Side-chain edits in a minibinder against a NusG-like protein

The binding site on this NusG-like N-terminal domain-containing protein from Bacteroidota poses a problem of mixed chemistry. Aromatic and aliphatic side chains are spread over helix, strands and loops, among charged groups and exposed backbone. A binder has to cover nonpolar surface without leaving polar groups buried and unpaired.

Target sequence: MENVLKNNWYIVYTFPNLEKKIYNELTRKKIKAYLPLQNVIRQWSDRKKEIKVPMFPNYVFINSTERERFRLLKIGGVLKFITFEGKPAMVSEDEISNIMKFETMVFEIESNLVSGDEVMIVDGPFTGLQGKLFFKRGKQRLGVHLSSINQSLSIEVCSSSLRKVVDKNSYN

Starting binder, a helical design of 71 residues: NREEEEKSEALLEIFLIFLRTAKAAKGKPQFYGERGQISAAYQEFKQNGASLEEIEELRSRAKELLRKARQ

In silico complex, binder last:
Amino acid sequence: MENVLKNNWYIVYTFPNLEKKIYNELTRKKIKAYLPLQNVIRQWSDRKKEIKVPMFPNYVFINSTERERFRLLKIGGVLKFITFEGKPAMVSEDEISNIMKFETMVFEIESNLVSGDEVMIVDGPFTGLQGKLFFKRGKQRLGVHLSSINQSLSIEVCSSSLRKVVDKNSYN
Amino acid sequence: NREEEEKSEALLEIFLIFLRTAKAAKGKPQFYGERGQISAAYQEFKQNGASLEEIEELRSRAKELLRKARQ
């Protein structure tokens, strides 16, 4: 049941590379909006370059009423509202908060990842992610290897969010 | 184009389902393995691309996991 006068988080689809511009314009008009960004490391010849790019290219989250959201289509570069199963896609405050947690996670490319216990994250937005545990600079990190690009990444983890992985092929 | 837009929308939906599943599966470790596999596949598809069929299959897996976690 739709609450027409209540503010909800909606998702707009934008032209490529206009996400930051649209976010800034929304903010200037005092419309509550969220554009999650991620840090990516680009290899350029023999140097690394860190840039911030939209976590979801072509999408900006906006907080608006159902009635007022259609005015936002007048903003240059806003193409449409995202719908799932014929209804406007809506995102809860908890989900926005969890995306913010993803945005603040520090991913590091690891060239010398050290093997350790195989563990799984059991709490938070990364629940289910598995990898090898190791320490770097006094921080506990979970190493993940992405075989498709032959790169190893790590994220900082805490012990309360971990469980040791039990062998799936163990005794039946 | 339209196919690329469909892929992007499906990937966004998978990610949102993944977030919802974290809450629904909290304290239910029988779902953690599949949730982790979905997360890994999502990152692979986002980083390296994938066919629409592969993305739609992953979306179906994510929806089914959420449904089971909410039971």

Every structure and binding outcome described here was computed rather than measured. Each variant was built on the running best, initially the starting design, and compared with it.

Under E13D, predicted affinity for the target fell sharply. Glu13, in the binder's first helix, had rested against target Phe84. Aspartate keeps the charge but is one methylene shorter, so it may have offered the ring less surface. The variant could not be placed reliably on the target, however, which left the cause uncertain. Glu13 was retained.

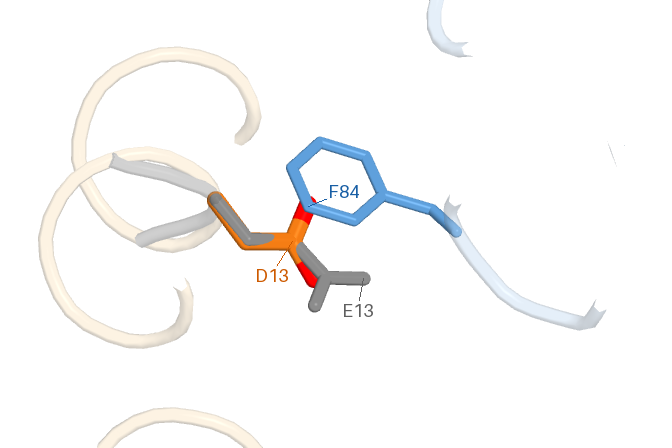
E13D beside target Phe84, with the old side chain in gray, the new one in orange and the target in blue. Throughout, dashed lines are the polar contacts of just the one model drawn; some don't hold up in repeat predictions, and the text doesn't count them.

Relative to the running best, Q43L was predicted to favor complex formation strongly. Gln43, in the binder's second helix, had no consistent partner, whereas leucine settled against target Phe126, Leu129 and Leu153. Replacing a polar amide with a hydrocarbon probably allowed this hydrophobic patch to be buried at little desolvation cost. Contacts along the first helix also shifted, with binder Phe15 gaining target Pro125 and Phe126 while leaving Ile99. This variant became the running best.

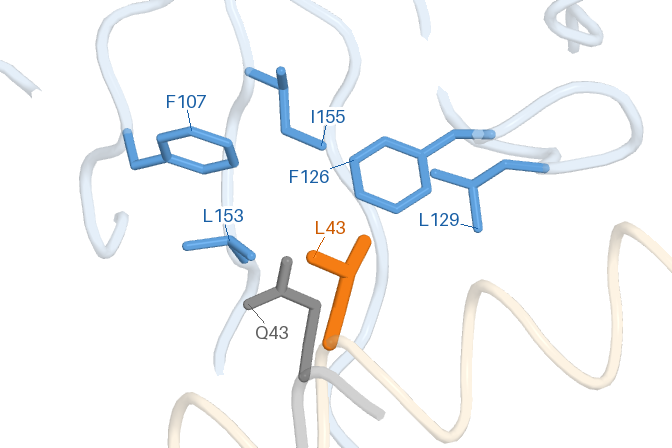
Q43L with target Phe107, Phe126, Leu129, Leu153 and Ile155.

The pair L19Y and L43Y greatly weakened modelled affinity. Binder Leu19, in the first helix, had lain against target Glu95, Ile99 and Pro125, while Leu43 occupied the patch around target Leu129. With both tyrosines present, no dependable bound arrangement emerged. Their bulk or their hydroxyl groups may have been hard to bury, but neither edit could be blamed individually, and both were discarded.

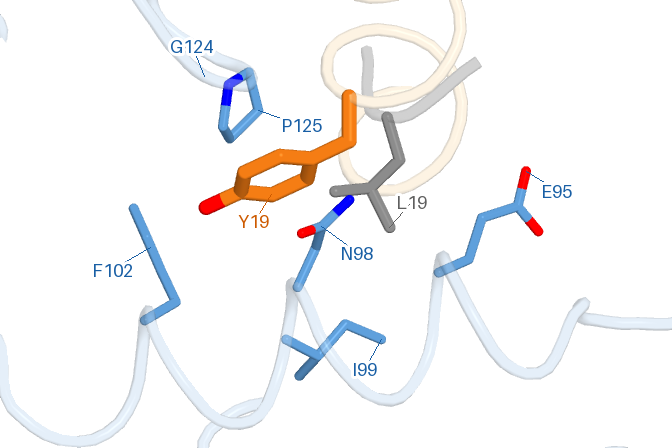
L19Y laid onto the earlier design's pose, with target Glu95, Asn98, Ile99, Phe102, Gly124 and Pro125.

After P29E and F45Y, both in the second helix, computed affinity was higher. Binder Pro29 had made no lasting contact, and the glutamate replacing it formed a salt bridge with target Arg163. Position 45 had no regular target partner as either phenylalanine or tyrosine. The new charge pair was a plausible explanation, although the edits were not tested separately. Both joined Q43L in the running best.

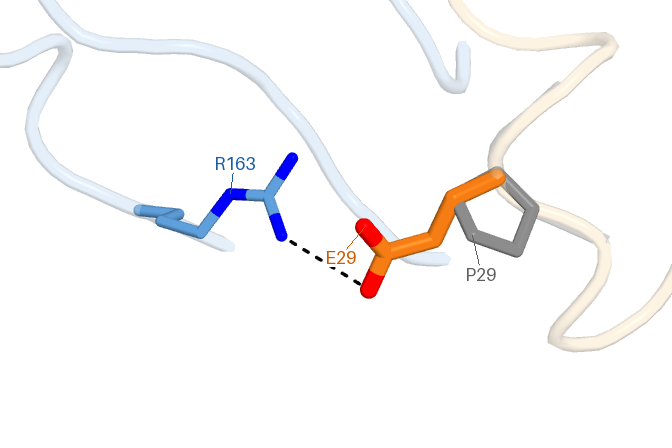
P29E with target Arg163.

In the A22S variant, predicted recognition of the target was essentially intact. Binder Ala22, in the first helix, sat against target Gly124. Serine preserved that contact and added a hydrogen bond to the glycine backbone. The new bond may only have repaid the cost of removing the hydroxyl from water. The edit was not carried forward.

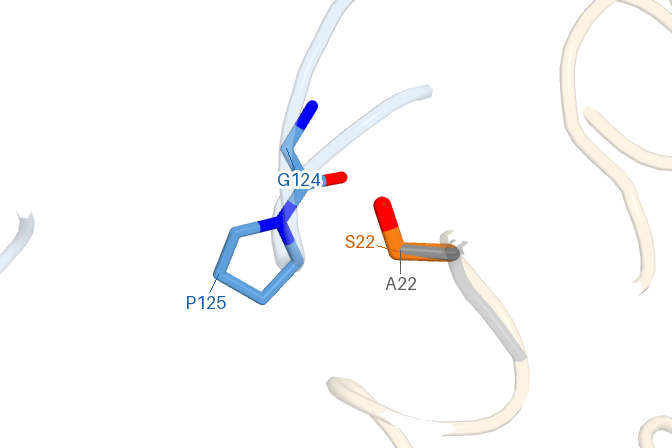
A22S with target Gly124 and Pro125.

Swapping in L19Q gave a binder that was predicted to be weaker. Glutamine still reached target Glu95 and Pro125 but lost the contact that leucine had made with Ile99. Nearby, binder Phe15 exchanged target Phe126 for Ile99. An amide was probably a poorer match than a hydrocarbon for this largely nonpolar space between the target's helix and loop. Leu19 stayed.

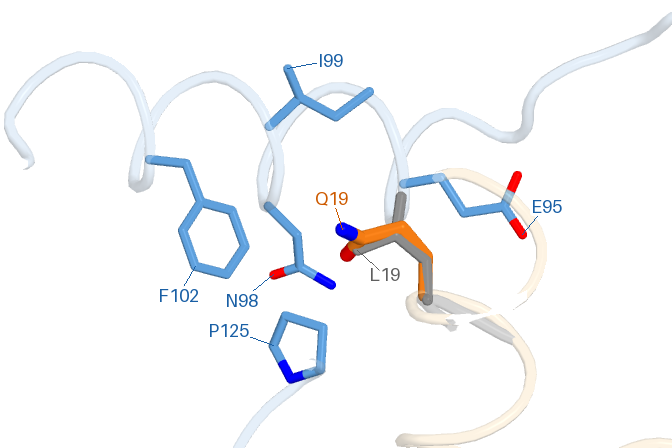
L19Q with target Glu95, Asn98, Ile99, Phe102 and Pro125.

Under F18H, modelled affinity went down. Binder Phe18, in the first helix, had covered target Pro125 and Phe126. Histidine only grazed the proline, and binder Phe15 also lost contact with target Phe126. The smaller, more polar ring apparently covered this hydrophobic loop less well, and the edit was dropped.

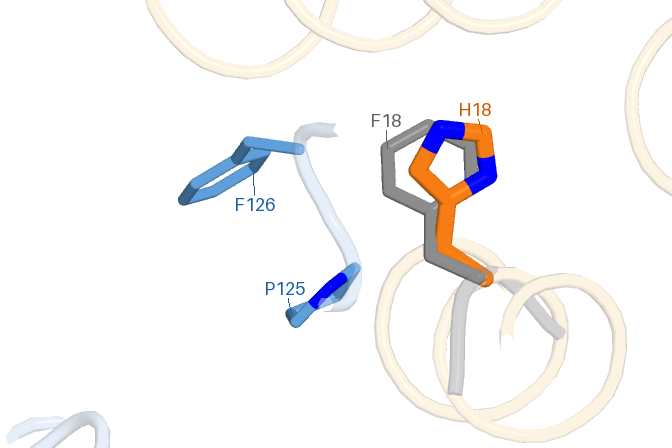
F18H with target Pro125 and Phe126.

Compared with the running best, R20H strongly disfavored complex formation in the prediction. From the first helix, binder Arg20 had formed a salt bridge with target Glu95 and a hydrogen bond to the backbone of Met90. Histidine made neither and lay against target Phe84 instead. Further along the helix, binder Glu5 lost its contacts with target Tyr13 and Lys80. Histidine, being shorter and mostly neutral, probably could not replace the reach and charge of arginine. Arg20 was kept.

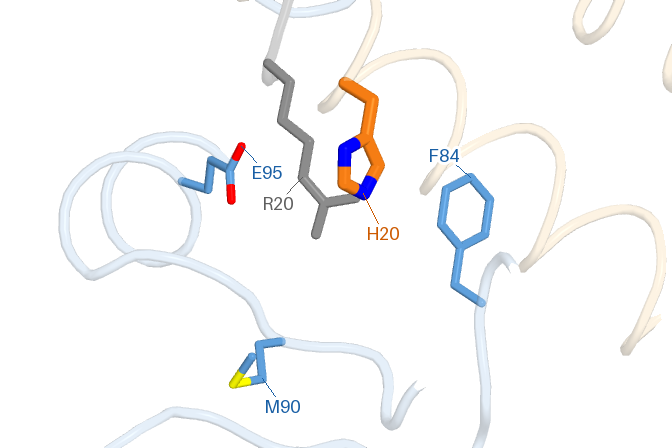
R20H with target Phe84, Met90 and Glu95.

Together, N48S and K63R left expected affinity about as it was. At position 48 in the second helix, serine preserved the hydrogen bond to target Ser148 but gave up packing against Ile149. In the third helix, arginine did not maintain the salt bridge between binder Lys63 and target Glu85. These lost contacts may have contributed little, or may have been offset by a new one between binder Gln47 and target Leu153. Neither edit was adopted.

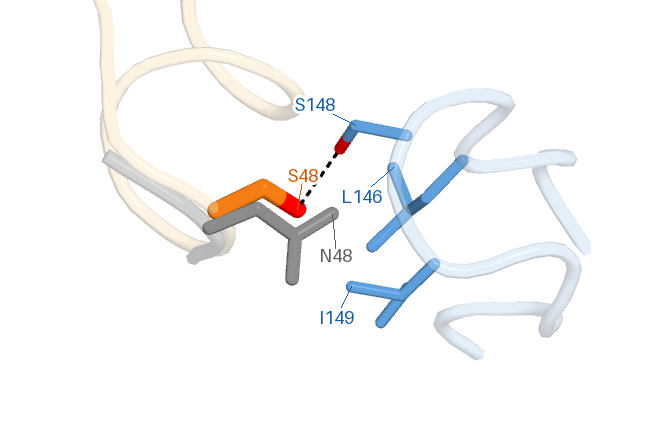
N48S with target Leu146, Ser148 and Ile149.

After R35N, predicted affinity was much lower. Binder Arg35, in the second helix, had lain along target Thr127 and hydrogen-bonded to the backbone of Gly124. Asparagine bonded to the backbone of Pro125 and Thr127 instead, without the packing. Binder Leu43, Gln47 and Asn48 also lost contact with target Leu129, Leu146 and Ile149, respectively. The shorter side chain may have made its hydrogen bonds at the expense of how the rest of the helix sat. Arg35 remained.

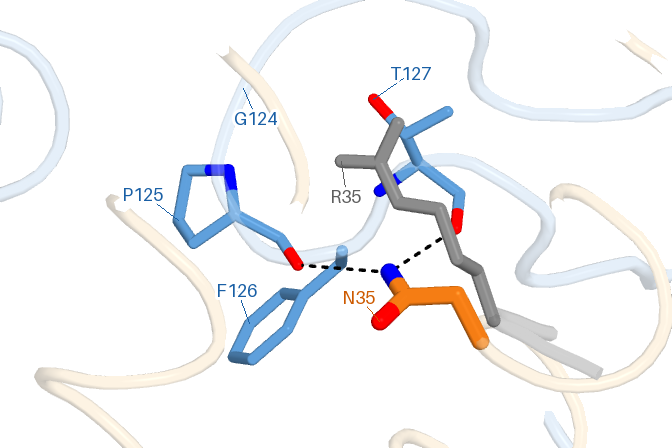
R35N with target Gly124, Pro125, Phe126 and Thr127.

In the variant combining E13K and A22P, modelled recognition of the target was poorer. Lysine kept the contact with target Phe84 and added a hydrogen bond to the backbone of Thr83, so that packing did not require a negative charge. Proline at binder position 22 made only glancing contact with target Gly124. Lacking a backbone amide hydrogen, it may also have disturbed the first helix, but its effect was not isolated. Both edits were set aside.

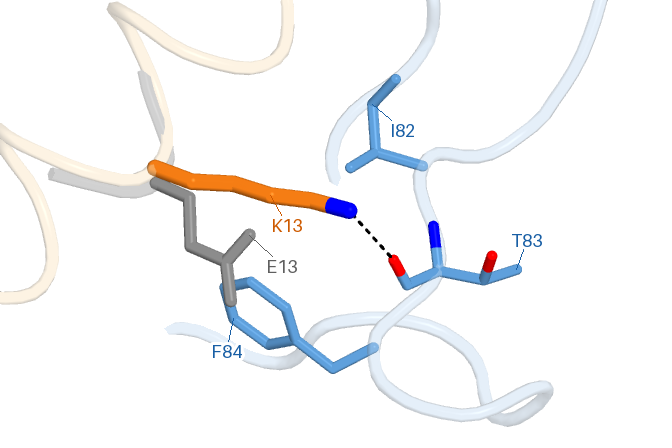
E13K with target Ile82, Thr83 and Phe84.

With E9L and L43F swapped in, the design ended up a weaker binder by prediction. In the first helix, Leu9 retained the backbone hydrogen bond to target Tyr59 and the contact with Ile82, and it also reached Phe84. Binder Phe43 kept the partners of leucine and added target Phe107 and Ile155. However, binder Ser39 and Tyr42 came away from target Phe126, and Ala22 from target Gly124. The larger ring may have propped the interface open, although removing the charge at position 9 could also have mattered. The running best was unchanged.

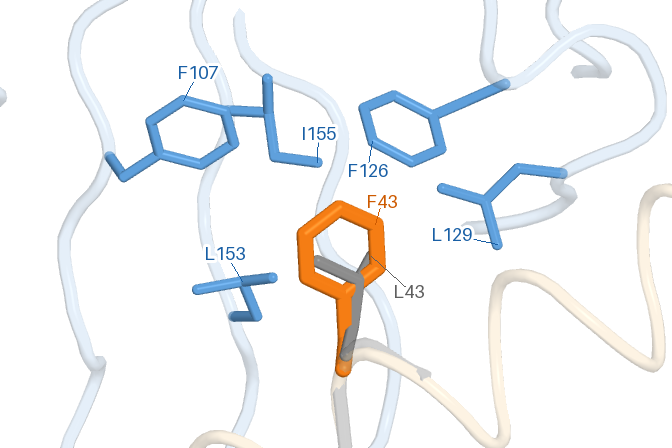
L43F with target Phe107, Phe126, Leu129, Leu153 and Ile155.

Under L19F and Q47I, computed affinity held roughly steady. Binder Phe19 stayed against target Ile99 and Pro125 while trading Glu95 for Asn98. In the second helix, Ile47 kept the glutamine's contact with target Leu146 and traded Ile109 for Leu153. Both sites appeared to accept these hydrophobic replacements, though a gain at one could have masked a loss at the other. The pair was not carried forward.

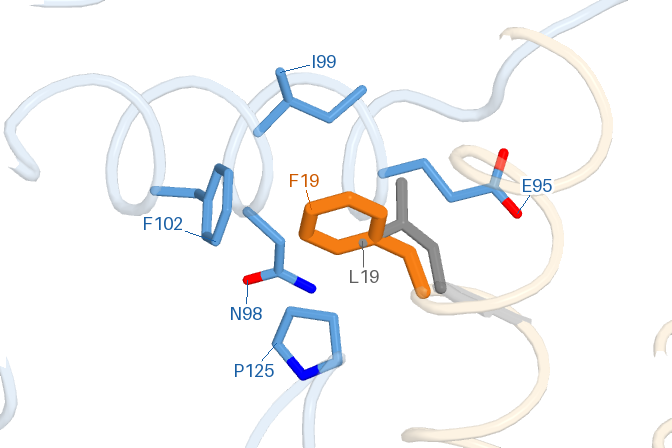
L19F with target Glu95, Asn98, Ile99, Phe102 and Pro125.

Relative to the running best, R35L with L43I was predicted to disfavor complex formation. Binder Leu35 still touched target Thr127, but its side chain could not hydrogen-bond to the Gly124 backbone. Binder Ile43 kept target Phe126 and Leu153 while exchanging Leu129 for Phe107. Either the missing hydrogen bond or the different branching of isoleucine could have been responsible, and neither edit was kept.

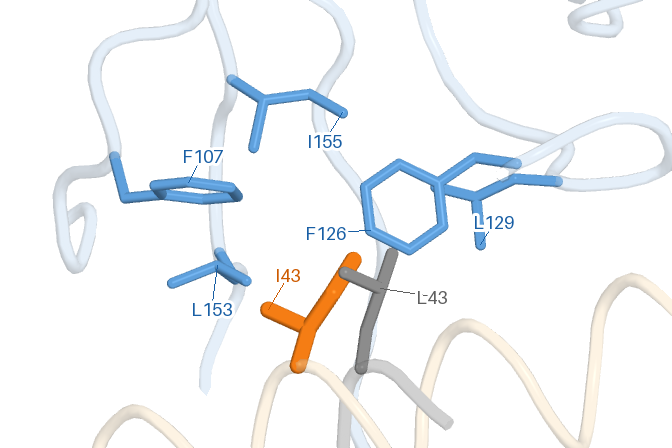
L43I with target Phe107, Phe126, Leu129, Leu153 and Ile155.

Combining F18Y and E29V weakened modelled affinity severely. Binder Tyr18 remained against target Pro125 but lost Phe126, while Val29 only brushed target Arg163, with which glutamate had formed a salt bridge. Binder Phe15 and Ala22 also lost contacts with target Phe126 and Gly124, respectively. Poorer coverage of that loop and removal of the charge pair probably both contributed, in unknown proportions. The variant was discarded.

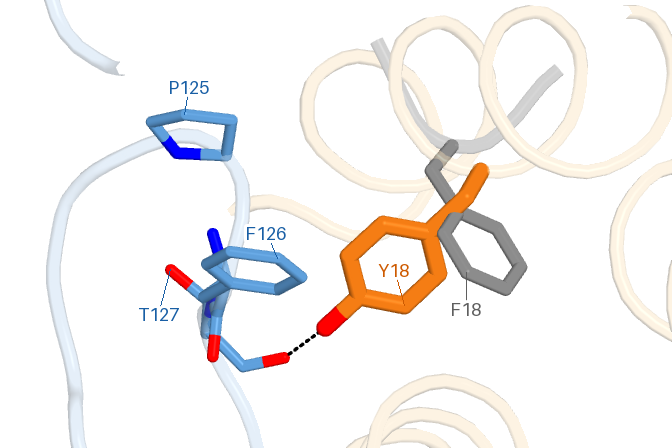
F18Y with target Pro125, Phe126 and Thr127.

The best design overall carried Q43L, P29E and F45Y. It had a confidently modelled interface and was predicted to bind far better than the starting design.

Final sequence: NREEEEKSEALLEIFLIFLRTAKAAKGKEQFYGERGQISAAYLEYKQNGASLEEIEELRSRAKELLRKARQ

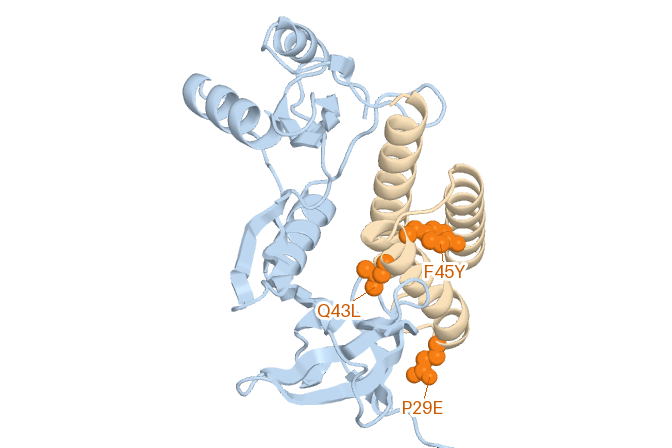
The final complex, with the target in pale blue, the binder in pale orange and the side chains that differ from the start as orange spheres.

For this target, the predictions favored hydrophobic side chains of matching shape on the binder's first two helices. The clearest gain came from leucine at position 43, against target Phe126, Leu129 and Leu153. Variants with tyrosine, phenylalanine or isoleucine there fared worse, although each carried a second edit. Position 18 was best served by phenylalanine over target Pro125 and Phe126, and position 19 by a nonpolar residue reaching target Ile99. Binder Leu12, Phe15, Leu16 and Tyr32 also supplied packing but were not varied.

Around these residues, the predictions favored long charged side chains on the binder: Arg20 against target Glu95 and the Met90 backbone, Arg35 along the loop from target Gly124 to Thr127, Glu13 against target Phe84 and, less certainly, Glu29 opposite target Arg163. They argued against shortening positions 13, 20 or 35, against polar replacements at 18 or 19, and tentatively against proline at 22. An added hydrogen bond or packing contact was not enough to ensure higher predicted affinity, particularly when contacts elsewhere on the helices were lost.